Substitutions in a nanobody against 1,4-dihydroxy-2-naphthoyl-CoA hydrolase

The target is a bacterial 1,4-dihydroxy-2-naphthoyl-CoA hydrolase: MLSTTRRVEFRDTDAAGIMHFSAFFPMMESAEHELLRSWGMSVMPRERGPNDVTWPRVAATCDYLAAARFEDILAINVSVLKVGNSSVQYGFDFSRDETPIAKGTLTAVCCRLDTSGLTKVPIPDSVRQLMQG

The starting nanobody, numbered sequentially rather than by an antibody scheme, is: QVQLVESGGGLVRTGGSLRLSCAASGSSSNDRPTKWYRQAPGLQREWIATILPNGRTVYASSVEGRFTGSRENEETVYLYLNNLEPEDTAVYYCEVILADTGDSYWGQGTQVTVSS

Backbone model:
Amino acid sequence: MLSTTRRVEFRDTDAAGIMHFSAFFPMMESAEHELLRSWGMSVMPRERGPNDVTWPRVAATCDYLAAARFEDILAINVSVLKVGNSSVQYGFDFSRDETPIAKGTLTAVCCRLDTSGLTKVPIPDSVRQLMQG
Amino acid sequence: QVQLVESGGGLVRTGGSLRLSCAASGSSSNDRPTKWYRQAPGLQREWIATILPNGRTVYASSVEGRFTGSRENEETVYLYLNNLEPEDTAVYYCEVILADTGDSYWGQGTQVTVSS
């Protein structure tokens, strides 16, 4: 689990200053990257070793519970909801002052990238231990 | 630029213990996950432990209960190898990952040899 914050910026809002529905997805991705970095991982390592993996997305959802406005500070709680053999689902809870704002998910698949392209592989033990802990 | 030095390897008898260290310089941040690996001759590098900045540790099943990782300070992480067996003979490496960039750095390795 990871807790982080994001400010609703002008670029995230419509003309009335209300956060656009699509702005939640970049925030979820950034928060997922923070979780991975806290584990000593990158979604795409610059220099790959023989056991390095990457995490293409296969699904994303977001349910909108209340409006967020320009300058709001959103708390984002990131958790691992499900771990399969090669897949992981992350959950994201957005709140403002403990008021629920939105609830999202991202599903990623563990792959190795080589000269022949992406190949789905089982989640490495090192990563599985971090996801289940 | 981070530079890593592993140390503490050596020759030890079966059942013995060693303390390996991973010393990092060139960064003052303690938000640096540290991973330990080992590589026996002719085999691929094997992950054995991860020590997170917050003190959480995870281990490969092959070493759980025998090896213990800890953070000494901002620059140094230890790996305590207990109840060593000949199968533990390998070069041991640490990898440090910078939390802000995701860049990883490796040391040159330290040899551990366990005699029967």
């Amino acid at each position: 689990m990871l807790s982080t914050t994001r400010r609703v910026e002008f670029r995230d809002t419509d003309a009335a200053g209300i956060m656009h529905f699509s702005a939640f997805f970049p925030m979820m991705e950034s928060a997922e990257h923070e979780l991975l970095r806290s584990w000593g991982m990158s979604v795409m390592p610059r220099e790959r070793g023989p056991n390095d993996v990457t995490w293409p997305r296969v699904a994303a959802t977001c349910d909108y519970l209340a409006a967020a406005r320009f300058e709001d500070i959103l708390a984002i709680n990131v958790s691992v909801l499900k771990v399969g053999n090669s897949s992981v689902q992350y959950g994201f809870d957005f709140s403002r002052d403990e008021t629920p704002i939105a609830k999202g998910t991202l599903t990623a698949v563990c792959c190795r990238l080589d000269t022949s392209g992406l190949t789905k592989v089982p989640i490495p033990d090192s990563v599985r231990q971090l996801m289940q802990g | 630029q981070v530079q890593l030095v592993e140390s503490g390897g050596g020759l030890v008898r079966t059942g013995g213990s060693l303390r390996l260290s991973c010393a990092a310089s060139g960064s003052s941040s303690n938000d640096r996950p540290t991973k330990w690996y080992r590589q026996a001759p002719g085999l691929q590098r094997e992950w054995i432990a991860t020590i997170l900045p917050n003190g959480r540790t995870v281990y490969a099943s092959s070493v759980e209960g025998r090896f213990t990782g800890s953070r000494e300070n901002e620059e140094t992480v230890y790996l305590y190898l207990n109840n060593l067996e000949p199968e533990d003979t390998a070069v041991y490496y640490c990898e440090v990952i910078l939390a802000d960039t995701g860049d990883s750095y490796w040391g040159q390795g330290t040899q551990v040899t366990v005699s029967s």

All structures and binding effects described here are computed predictions, and none has been measured.

The sequence containing L52F and V58P is predicted to bind far more loosely than the start. In the binder's CDR2, Leu52 originally rests on target Trp39, and Val58 on target Gln129 and Leu130. The mutant has no reliable pose; phenylalanine may crowd the tryptophan, or proline may distort the backbone. The start remains the best design so far, the parent and benchmark of each mutant until one improves on it.

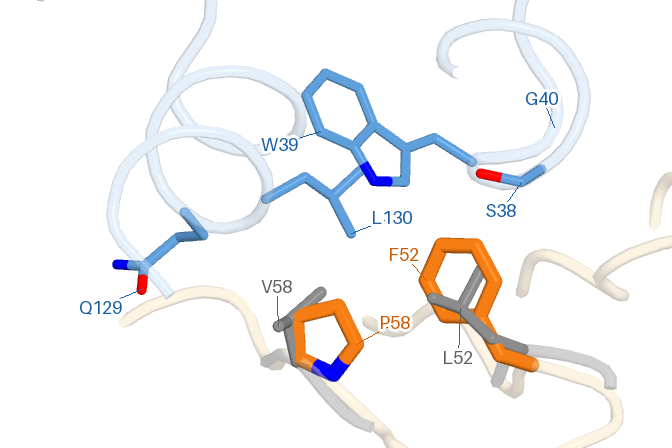
L52F and V58P laid onto the earlier pose, with old side chains gray, new ones orange, and target residues, including Trp39, Gln129 and Leu130, blue. Throughout, dashed lines are the polar contacts of just the one model drawn; the text counts only contacts that most of the models share.

The K35M, T101Y and D103E variant is predicted to be strongly detrimental. Beforehand, binder Lys35 hydrogen-bonds to the backbone of target Gly40, while binder Asp103 forms a salt bridge with target Arg46, which binder Thr101 grazes. Methionine cannot donate the lysine's hydrogen bond, a possible cause, but the mutant cannot be placed with confidence.

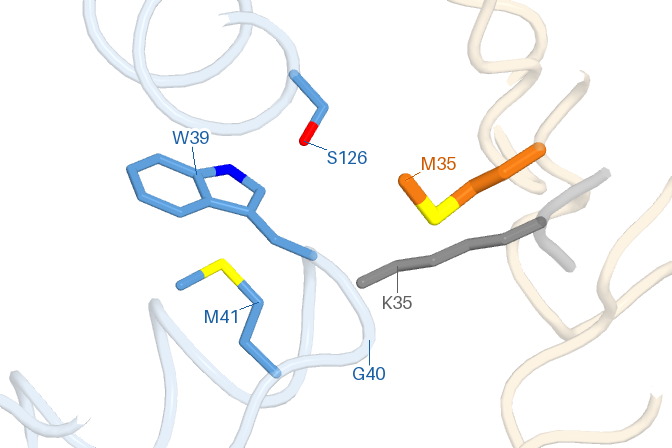
K35M beside target Trp39, Gly40 and Met41.

For R56D and I97S, the predicted verdict is a large loss. Binder Arg56 normally hydrogen-bonds to the backbone of target Leu130, and binder Ile97 covers target Gly40. No dependable pose emerges. Aspartate probably suits the exposed carbonyls at a helix end poorly, and serine offers little packing surface.

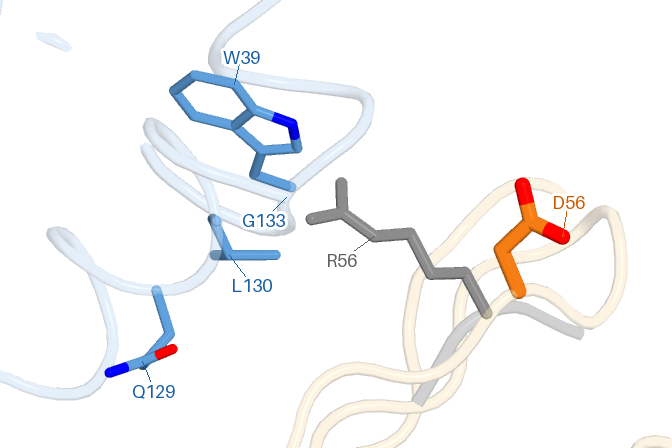
R56D near target Gln129, Leu130 and Gly133.

The sequence containing P33A, P53A and V58A is predicted to bind far more tightly. Binder Pro33 lay against target Trp39 and Gly40, which Ala33 only brushes, and binder Ala53 gives up a faint contact with target Ser38. Binder Ala58 keeps target Gln129 but leaves Leu130. Elsewhere, the backbone of binder Tyr59 gains a hydrogen bond to target Gln129, and binder Trp47 parts from target Asp125. These mostly thinner contacts do not explain the gain, though removing the prolines may relax the loops. All three substitutions are carried forward.

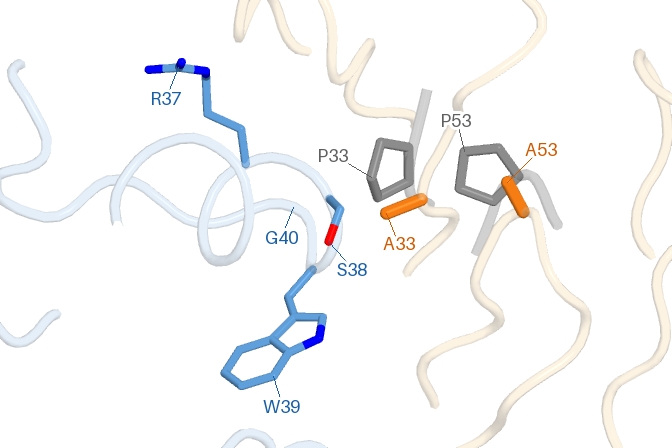
P33A and P53A near target Ser38, Trp39 and Gly40.

The R56H, I97H and A99Y variant is modelled as highly detrimental. With no trustworthy pose, the reasons are tentative. Histidine may not reach the target Leu130 backbone as binder Arg56 does, and tyrosine may not fit where binder Ala99 skims target Arg37 and Ser38.

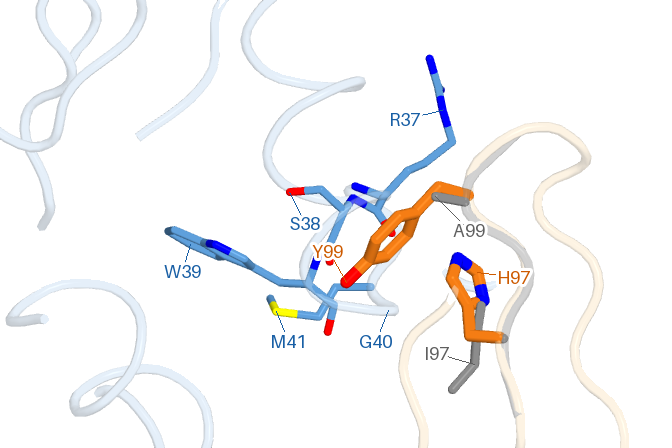
A99Y and I97H overlaid on the earlier pose, by target Arg37, Ser38 and Gly40.

For A33D, L52V and A99F, the computed verdict is a heavy loss. Binder Leu52 had been lying against target Trp39 and Leu130, with both alanines close to target Ser38. The mutant's placement is uncertain. A buried charge at binder position 33 or a ring at 99 could obstruct that close approach.

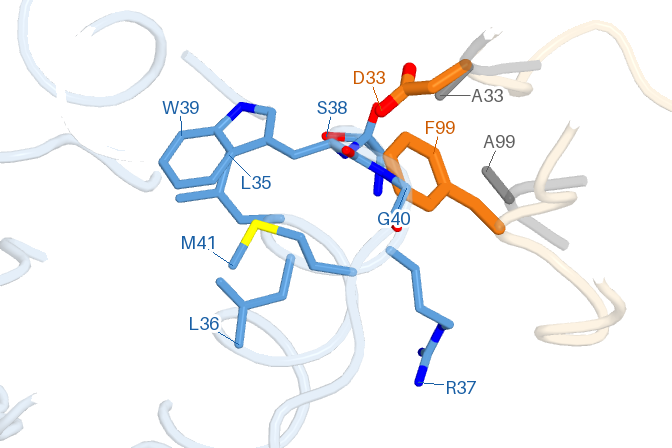
A99F and A33D overlaid on the earlier pose, along target Arg37 to Gly40.

The sequence containing K35S and R56Q is expected to bind much more loosely. Binder Ser35 loses the lysine's hold on target Gly40, and binder Gln56 bonds to the backbone of target Gln129 instead of Leu130. The nanobody shifts and binder Tyr59 loses its hydrogen bond. New packing against target Trp39, Arg48 and Gly49 apparently cannot compensate.

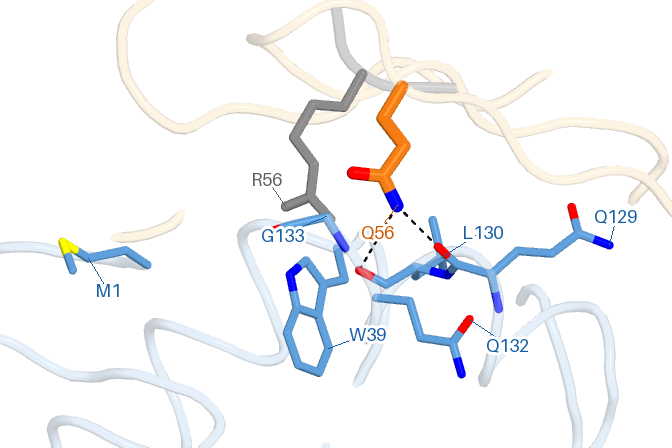
R56Q near target Gln129, Leu130 and Gly133.

The A33S and L52Y variant is predicted to be severely detrimental. It yields no convincing complex. Tyrosine may be too large for the place binder Leu52 occupies against target Trp39 and Leu130, and serine may bring an unpaired hydroxyl close to target Ser38.

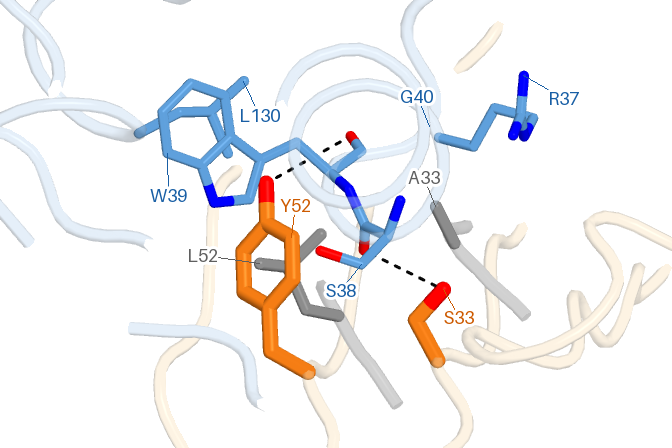
L52Y and A33S by target Ser38, Trp39 and Leu130.

For L52S and D100R, the predicted verdict is a gain. Binder Asp100 in CDR3 had no lasting contact, whereas Arg100 forms a salt bridge with target Glu34 and hydrogen-bonds to target Thr4 and the Thr5 backbone, despite the nearby positive charge of target Arg6. Binder Ser52 keeps target Trp39 but releases Leu130. The pose shifts, so that binder Thr50 meets target Leu130, binder Ala53 makes a backbone-to-backbone hydrogen bond with target Ser38, and binder Tyr59 loses its bond. Both the new charge pair and the smaller side chain may help, and both substitutions are kept.

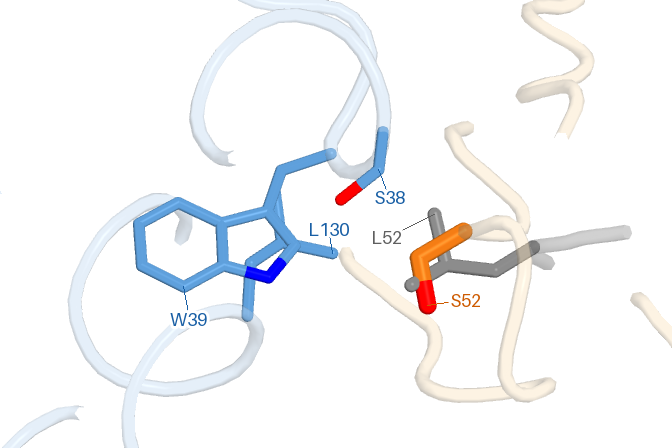
L52S beside target Ser38, Trp39 and Leu130.

The sequence containing R56S, A58Q and R100E is predicted to bind far more loosely than this new best design. Binder Ser56 lacks the arginine's bonds to the backbone of target Leu130 and Met131. Binder Glu100 replaces the salt bridge with a like charge against target Glu34. New hydrogen bonds, from binder Gln58 to target Ser126 and from the Glu100 backbone to target Arg37, seem insufficient in exchange.

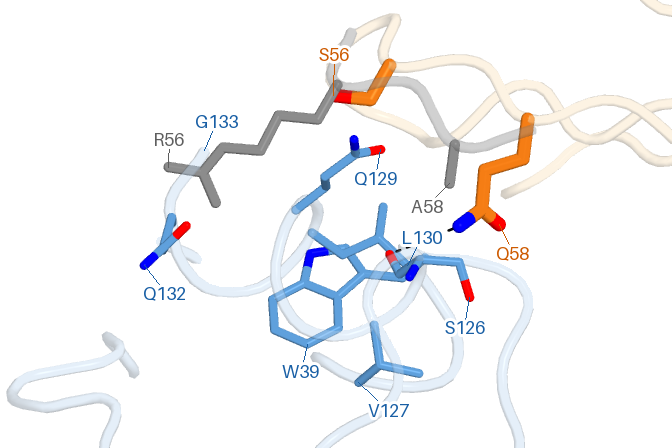
R56S and A58Q near target Ser126, Leu130 and Gly133.

The A33L and G102F variant is computed to be strongly detrimental. Binder Ala33 had been sitting against target Ser38, and binder Gly102 just reached target Arg37. The mutant finds no credible pose, perhaps because one or both sites lack room for a large hydrophobic group.

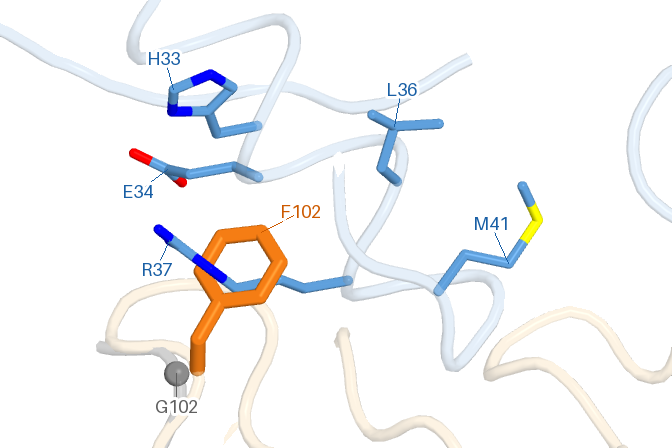
G102F overlaid on the earlier pose, near target Glu34 and Arg37.

For T50I, T57Q and Y59H, the modelled verdict is a loss. Binder Ile50 meets target Leu130 as the threonine did, and binder positions 57 and 59 stay at the fringe near target Gln129. Binder Ala53 no longer packs against target Ser38, but the contacts otherwise explain little.

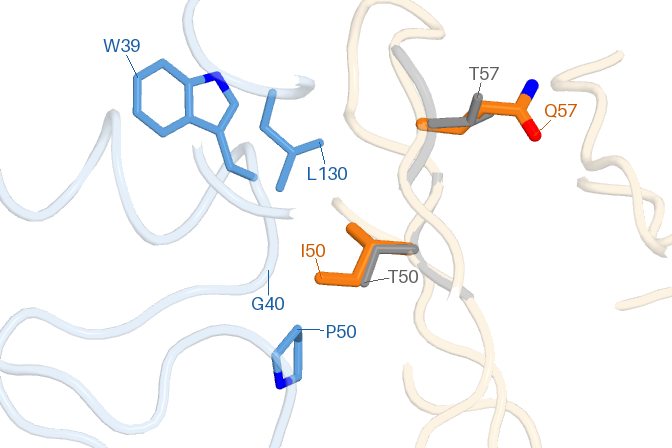
T50I and T57Q near target Trp39 and Leu130.

The sequence containing R32K, N54F and L98I is predicted to bind more tightly. Binder Asn54 had no stable partner, while Phe54 lies against target Met1, Leu2 and Ser38. Binder position 32 stays out of contact, and 98 still only grazes target Arg37. The ring's cover of a largely hydrophobic patch is the likeliest cause, though it is not tested alone. All three substitutions join the best design so far.

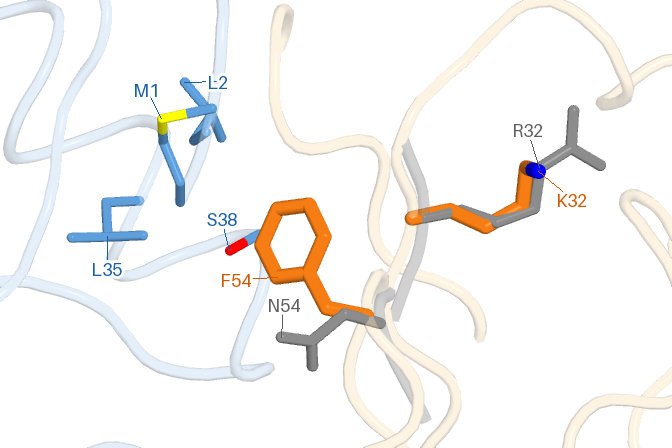
N54F and R32K with target Met1, Leu2 and Ser38.

The R56G, T57I and A99S variant is predicted to be detrimental. Binder Ser99 adds a hydrogen bond to the backbone of target Ser38 but packs less against Arg37, and binder Ile57 remains peripheral. Binder Gly56 gives up the arginine's bonds to target Leu130 and Met131, which plausibly outweighs the addition.

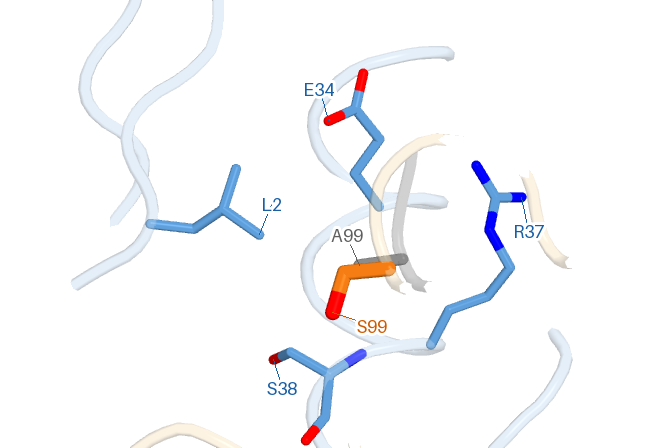
A99S by target Glu34, Arg37 and Ser38.

For F54I and A99V, the computed verdict is a loss. Binder Ile54 only skims the patch that the phenylalanine covered. Binder Val99 keeps its backbone bond to target Arg37 and reaches Glu34, but binder Ala33 and Ile97 lose their packing against target Trp39 and Gly40, respectively. Less coverage, a slight wedging by valine, or both could be responsible.

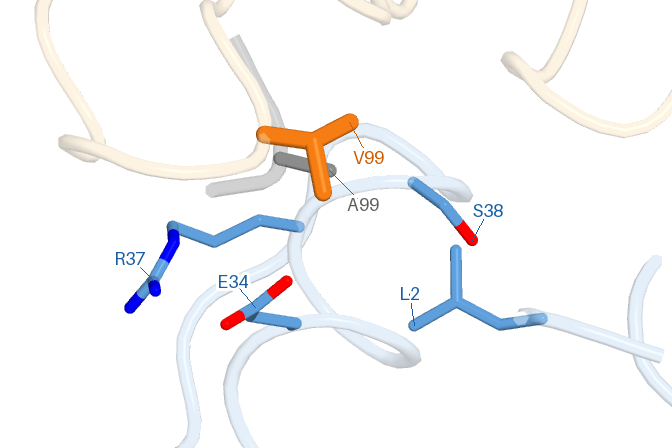
A99V by target Glu34, Arg37 and Ser38.

The sequence containing A58N, I97N and R100N is expected to bind far more loosely. Its pose is unresolved. Asparagine cannot reproduce the salt bridge from binder Arg100 to target Glu34, and it may be too polar where binder Ala58 meets target Leu130 or binder Ile97 covers target Gly40.

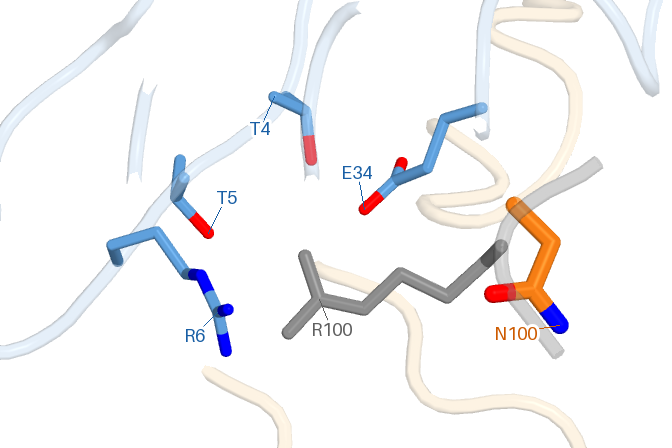
R100N with target Thr4, Thr5, Arg6 and Glu34.

The A33D, S52N and A53Q variant is modelled as severely detrimental. The three original binder residues are small and fit closely around target Ser38 and Trp39. Larger polar groups probably crowd this spot, although there is no reliable structure to show it.

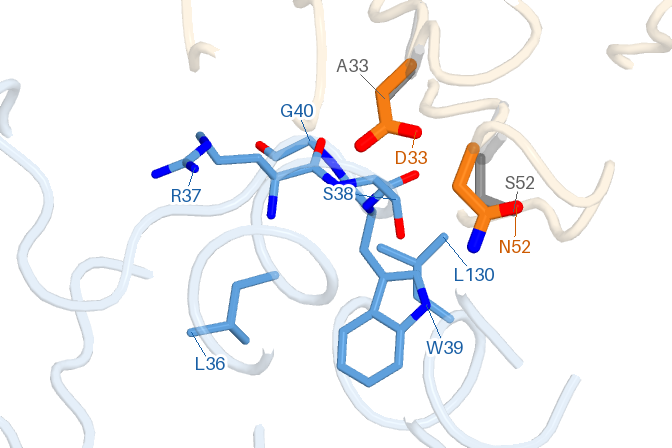
A33D and S52N overlaid on the earlier pose, around target Ser38 and Trp39.

For F54L and A58K, the predicted verdict is a large loss. Binder Leu54 retains only a glancing contact with target Met1, and binder Lys58 keeps target Ser126 but loses Leu130. Packing by binder Ala33 and Lys35 along target Ser38 to Gly40 also disappears, suggesting that the disturbance spreads to the centre of the interface.

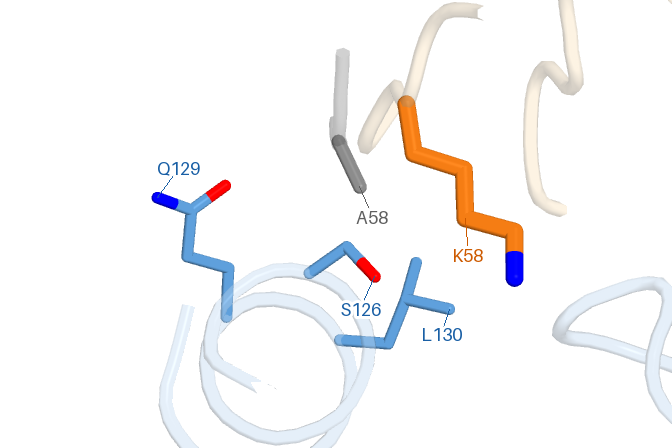
A58K beside target Ser126, Gln129 and Leu130.

The best design overall carries R32K, P33A, L52S, P53A, N54F, V58A, L98I and D100R. Its interface is modelled with confidence, and it is predicted to bind far better than the start.

Its sequence is: QVQLVESGGGLVRTGGSLRLSCAASGSSSNDKATKWYRQAPGLQREWIATISAFGRTAYASSVEGRFTGSRENEETVYLYLNNLEPEDTAVYYCEVIIARTGDSYWGQGTQVTVSS

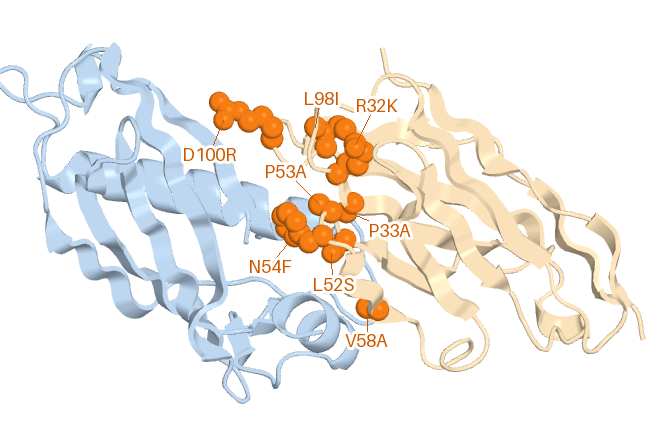
The final complex, with the target pale blue, the binder pale orange and side chains that differ from the start as orange spheres.

Against this target, the predictions favor a binder that fits closely around target Arg37 to Gly40, using small residues at binder positions 33, 52, 53 and 99, with binder Lys35 bonding to the Gly40 backbone and binder Ile97 packed alongside. They favor two binder arginines, Arg56 for the backbone of target Leu130 and Met131, and Arg100 for target Glu34, Thr4 and Thr5. An aromatic ring at binder position 54 appears to suit target Met1 and Leu2, while binder Trp47, Thr50 and a small Ala58 cover target Ser126 and Leu130.

The predictions disfavor bulk or charge at binder positions 33 and 58, rings at 52 or 99, polar residues at 97, aliphatic replacements for Phe54, and removal of Lys35 or either arginine. Because every mutant combines substitutions, these preferences for single positions remain inferences.